Substitutions in a nanobody against a rhodanese-like protein from Dasania marina

The target, a rhodanese-like domain-containing protein: MKYPHVVSSVTPVQAKTLINSHDYSYLDVRTREEFSEGNVGGSVNIPLYFSIAIEEQLNNDFIADVAGVFERDSLIVVACKSGARSLAACELMLNAGFSGVVNMRGGFFGLRCDKTGAVIDKGWLDYYL

The starting nanobody, numbered sequentially along its chain: QVQLVESGGGLVQSGDSLRLSCTASGRTSALLLMGWYRQAPGKRRELVADIFNNGFIVYADSVKGRFTISRDNTKDTVYLQMNSLKPEDTAVYYCNAKLEDEDRTYWGKGTQVTVSS

This is the structural model for those sequences.
Amino acid sequence: MKYPHVVSSVTPVQAKTLINSHDYSYLDVRTREEFSEGNVGGSVNIPLYFSIAIEEQLNNDFIADVAGVFERDSLIVVACKSGARSLAACELMLNAGFSGVVNMRGGFFGLRCDKTGAVIDKGWLDYYL
Amino acid sequence: QVQLVESGGGLVQSGDSLRLSCTASGRTSALLLMGWYRQAPGKRRELVADIFNNGFIVYADSVKGRFTISRDNTKDTVYLQMNSLKPEDTAVYYCNAKLEDEDRTYWGKGTQVTVSS
């Protein structure tokens, strides 16, 4: 292997086209609570963390859970709230041999600068209510 | 509105190569993707390859390793390099495009590729 795994990223518009036209599945790696409060229809929820509050609770079975639903050559858009957890999830999945994964930049809600509130990356909800 | 013009089709023998090109005109600043579909007689139109505006590429399984899609951003042109052609690659090849702000697909008129054994 010449380099560390490089995670491909797509915008929500690109992700929707991949899902609608290229047989990609949407994997939501947010907590079960986040997923229950609103999600993309038809998506699969497999949390990377069971909790992200004061004490994070990593899902130590994440890859096993993914492998229970998806094949190693499955085509998967991976998303979280704003793109960070899903990027980490993609790295774990690539290291485990899932070759068809992409990260959705901006996630479900989008990423904003904490200091200024400026949009860094638009989320799914910024395009699709 | 986007118009698509394909070129580069033809008759070749099994094992040969061809290069297709497609140039977009019109609202090209809004392009989300350009790519290629193909349709053999009596079959449904099927994806060959798409290249997104960020460079992300999708290939059909049947062409992976043999076909390469690429883009010239300065000309709004995509290319399909088709190597190791097989008779089953015989089809009309259609350029396609999508815009970021529309749900519709734009199609070219198609170019015939025929691969003889």

Nothing here was measured: all structures and effects on binding are predictions.

Mutant 1. N53D/N54F altered neighboring asparagines in CDR2 of the starting nanobody. Both had hydrogen-bonded to target Q14, and N54 also to the backbone of target S9. Computed binding went down sharply, and the nanobody could no longer be placed reliably. Neither aspartate nor phenylalanine has a side-chain hydrogen-bond donor, which may explain the loss, although their effects could not be separated.

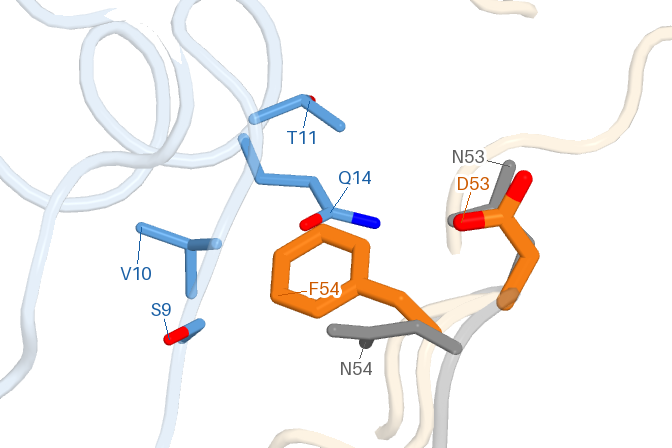
N53D/N54F laid onto the earlier pose near target S9, T11 and Q14, with old side chains in gray, new ones in orange and target residues in blue. The close-ups each come from a single predicted structure, whose polar contacts are dashed; the description keeps to bonds found in a majority of the models.

Mutant 2. V58F/D101W put aromatic rings at CDR2 position 58, where valine rested against target H22, and CDR3 position 101, where aspartate had no lasting partner. The result was a large predicted loss against the starting design. No dependable binding arrangement emerged, so the contacts could not show which substitution was responsible.

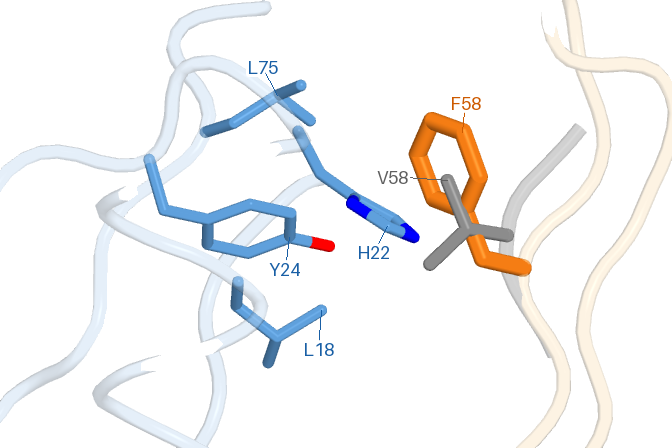
V58F beside target L18, H22 and Y24.

Mutant 3. K98Y replaced a CDR3 lysine that only grazed target T17 and S21. The calculation strongly disfavored it and left the nanobody's position uncertain. Such slight contacts hardly explain the loss, though a rigid ring may have fitted poorly where a flexible chain could bend away.

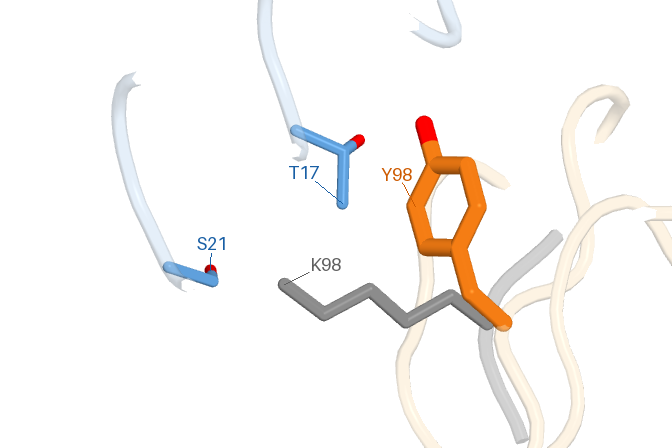
K98Y laid onto the earlier pose near target T17 and S21.

Mutant 4. N53I/R104D exchanged the CDR2 asparagine bonded to target Q14 for isoleucine and reversed the charge of a CDR3 arginine with no consistent target contact. The modelled interface deteriorated severely, leaving no well-defined complex. Isoleucine cannot form the side-chain hydrogen bond, a plausible cause, but the charge reversal may also have contributed.

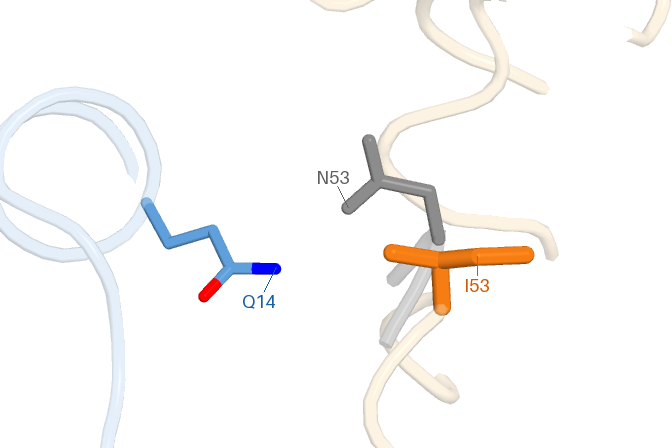
N53I next to target Q14.

Mutant 5. V58Q placed a longer, polar side chain where the CDR2 valine lay against target H22. It was predicted to diminish binding greatly, and no trustworthy placement was found. The site probably suited a nonpolar surface better than an amide, which is costly to remove from water unless it finds hydrogen-bond partners.

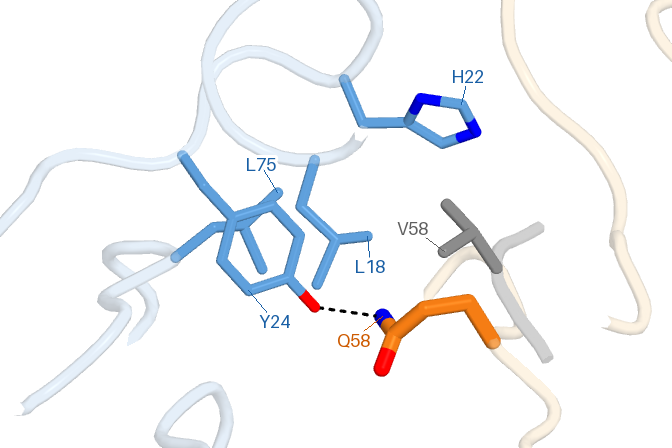
V58Q with target L18, H22 and Y24.

Mutant 6. D101W was tried alone, at the CDR3 aspartate that had no regular contact with the target. Computed binding fell steeply and the docking became unreliable, for reasons the contacts did not reveal. This substitution could thus have accounted for the loss in mutant 2 by itself. The starting nanobody remained the best design so far.

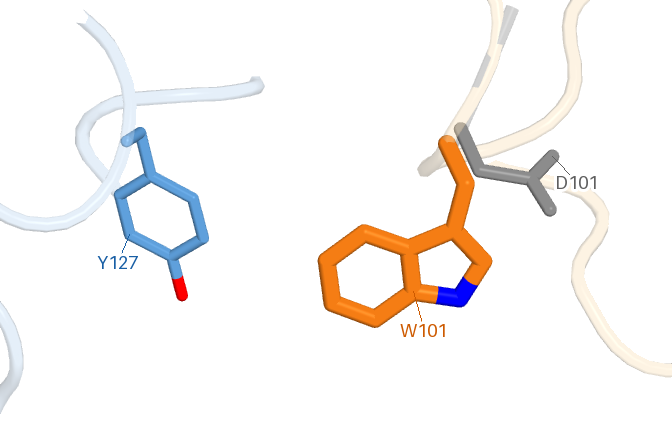
D101W near target Y127.

Mutant 7. L32G/V58F removed a CDR1 leucine that touched target V13 and Q14 and enlarged the CDR2 valine next to target H22. A large predicted gain made this the best design so far, and both substitutions were kept. The backbone of G32 hydrogen-bonded to target Q14, while F58 spread across target L18, H22 and Y24. Nanobody E100 came to rest against target T11 and Q14, with a backbone hydrogen bond to T11, and nanobody N54 lost its bonds to target S9 and Q14. Glycine may have let the target helix approach more closely while the ring covered more nonpolar surface, but the comparison could not divide the credit.

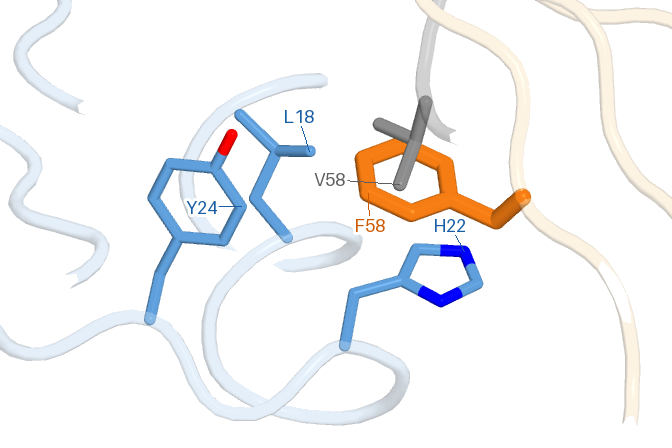
V58F alongside target L18, H22 and Y24.

Mutant 8. N53D was introduced into the L32G/V58F design, where the CDR2 asparagine still hydrogen-bonded to target Q14. Computed binding dropped far below that of its parent, and no clear binding mode survived. Aspartate is nearly the same shape as asparagine, so the lost donor or the added charge was the likely cause, consistent with mutants 1 and 4.

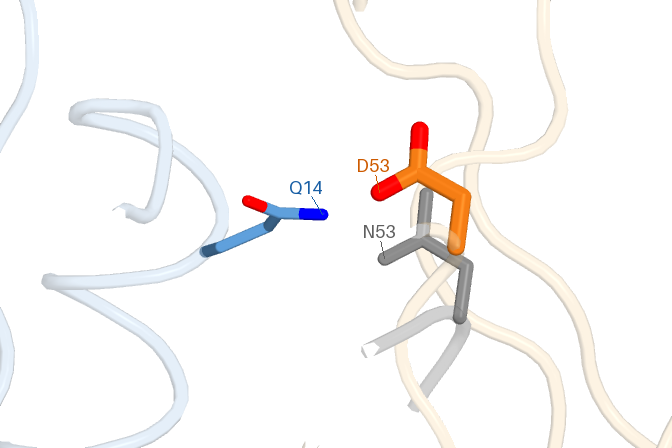
N53D beside target Q14.

Mutant 9. D101W was also made in the L32G/V58F design, in which the CDR3 aspartate brushed target V13 and Y127. The modelled interface improved, and the mutant became the best design so far. W101 nestled among target T11, P12, R105, D121, K122 and Y127, and its backbone hydrogen-bonded to Y127, while nanobody E100 lost contact with target Q14. An indole is well suited to lying against proline, tyrosine and the aliphatic stems of charged residues. The contrast with mutant 6 suggested that the earlier substitutions had brought CDR3 within reach of this site.

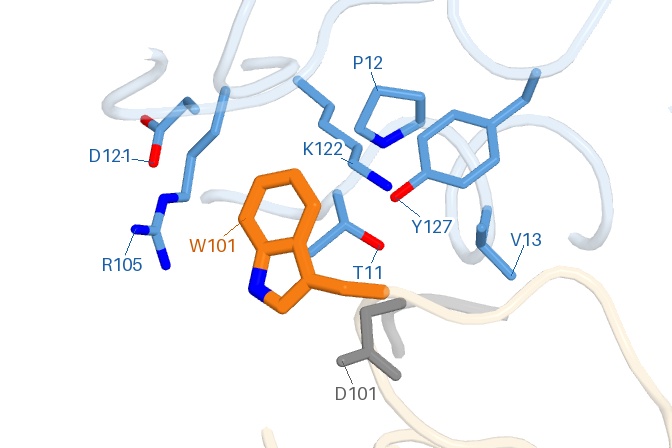
D101W among target T11, P12, R105, D121, K122 and Y127.

Mutant 10. N53D was next made in the design carrying W101, again replacing the CDR2 amide bonded to target Q14. It brought a large predicted loss, with no credible model of the complex. The added CDR3 contacts apparently could not compensate for disturbing this polar pairing.

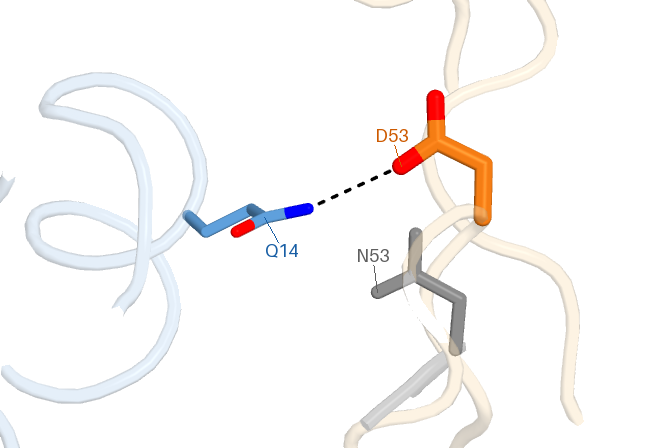
N53D and target Q14.

Mutant 11. F56L shortened a CDR2 side chain that lay against target S8, L18 and V102. It was predicted to boost binding and was carried forward into the best design so far. L56 retained only the contact with target L18, but nanobody N54 gained a hydrogen bond to target S8. The smaller side chain may have let the loop settle nearer S8 while preserving a useful hydrophobic contact.

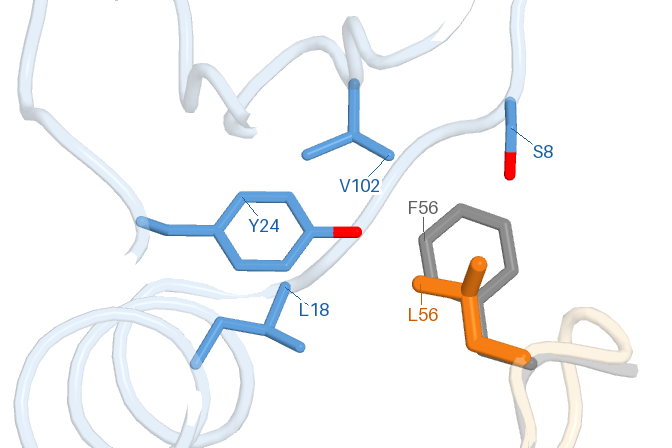
F56L with target S8, L18, Y24 and V102.

Mutant 12. F58S/E100F replaced the CDR2 ring covering target L18, H22 and Y24, together with the CDR3 glutamate that touched target T11 and bonded to it through the backbone. The pair was heavily disfavored by the calculation, and the nanobody's placement became doubtful. Serine probably covered too little of the nonpolar patch. Phenylalanine at 100 could in principle have kept the backbone bond, and its own effect remained unknown.

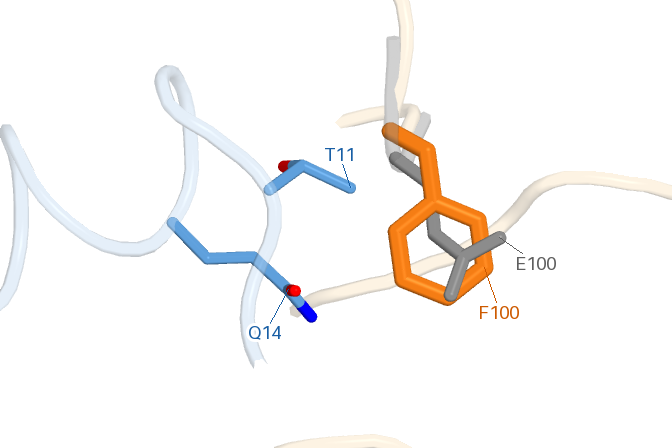
E100F laid onto the earlier pose near target T11 and Q14.

Mutant 13. K98N shortened the CDR3 lysine, which by now hydrogen-bonded to target T17. Computed binding was essentially unchanged, and the lysine was retained. N98 made no persistent target contact, so the bond seemed to contribute little. The loss with tyrosine in mutant 3 therefore more likely reflected the ring than the missing lysine, although the backgrounds differed.

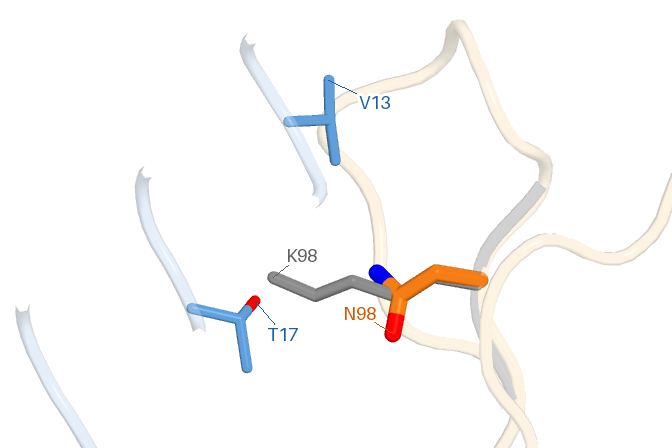
K98N near target V13 and T17.

Mutant 14. F58V restored the original CDR2 valine in place of the ring lying across target L18, H22 and Y24. Computed binding went down markedly against the best design so far. V58 reached only H22. Nanobody F52 lost touch with target T17 and H22, and nanobody N54 lost its bond to target S8. New contacts from nanobody L33 to target T17 and framework L47 to target H22 did not compensate. This reversion isolated the value of F58 in this background, where it appeared both to cover the patch and to steady the rest of CDR2.

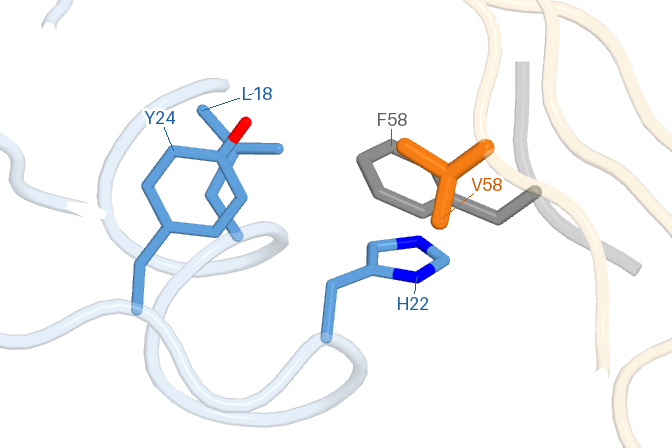
F58V beside target L18, H22 and Y24.

Mutant 15. D50Y replaced the CDR2 aspartate that hydrogen-bonded to target H22. The modelled interface deteriorated badly, and no convincing complex remained. A short carboxylate is a good partner for a histidine NH, whereas the much larger tyrosine probably broke that pairing and crowded the site.

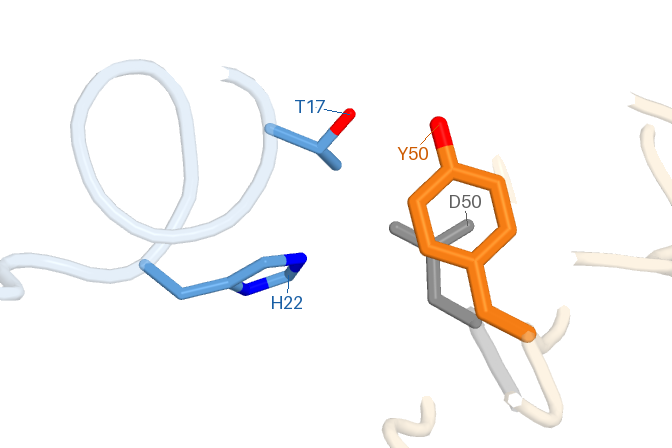
D50Y near target T17 and H22.

Mutant 16. F58S/W101R removed both the CDR2 ring over target L18, H22 and Y24 and the CDR3 indole lodged among target T11, P12, R105, D121, K122 and Y127. A large predicted loss followed, with no secure placement on the target. Serine presumably exposed the nonpolar patch, and arginine may have been repelled by target R105 and K122 despite the nearby D121. Neither substitution was tested alone.

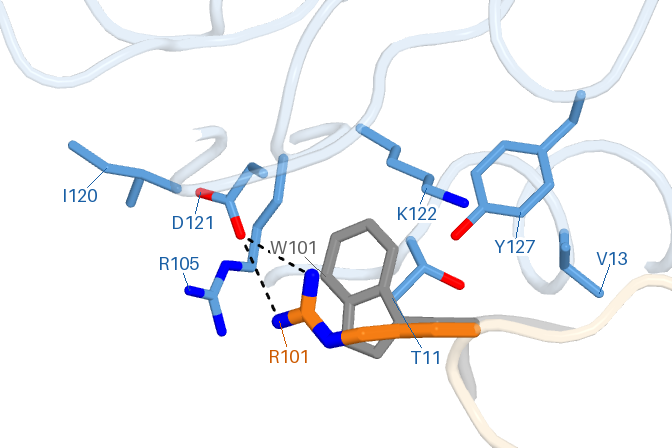
W101R among target T11, R105, D121, K122 and Y127.

The best design overall was mutant 11, L32G/F56L/V58F/D101W, with a confidently modelled interface and a large predicted gain over the start.

Its sequence: QVQLVESGGGLVQSGDSLRLSCTASGRTSALGLMGWYRQAPGKRRELVADIFNNGLIFYADSVKGRFTISRDNTKDTVYLQMNSLKPEDTAVYYCNAKLEWEDRTYWGKGTQVTVSS

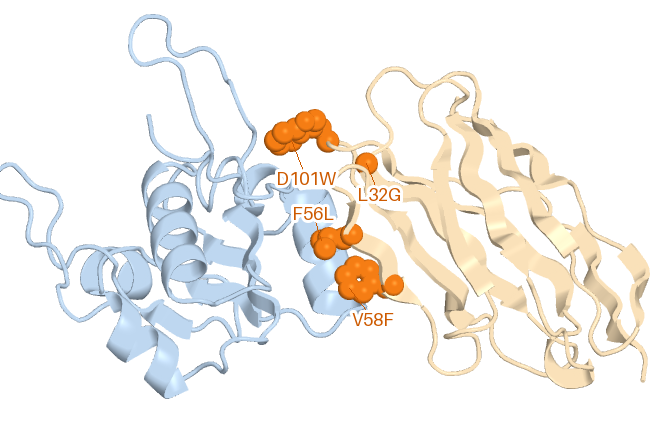
The final complex, with the target in pale blue, the nanobody in pale orange and side chains that differ from the start as orange spheres.

The predictions favored a binder that held the target helix bearing Q14, T17 and L18 and placed aromatic rings on the neighboring surfaces. Nanobody F52 lay along that helix, F58 covered target L18, H22 and Y24, and W101 filled the site around target P12 and Y127. The tryptophan helped only after L32G/V58F was in place. Less bulk was favored at nanobody position 56, where leucine sufficed against target L18, and possibly at 32, although glycine was never tested alone.

Among the polar contacts, the predictions favored keeping the amide of nanobody N53 opposite target Q14 and the carboxylate of nanobody D50 opposite target H22. Further hydrogen bonds, of untested individual worth, linked nanobody G32, N54, E100 and D103 to target Q14, S8, T11 and Y128, respectively, while the bond from nanobody K98 to target T17 appeared dispensable. On the nanobody, the calculations argued against aspartate at 53, tyrosine at 50 or 98, and small or polar side chains at 58.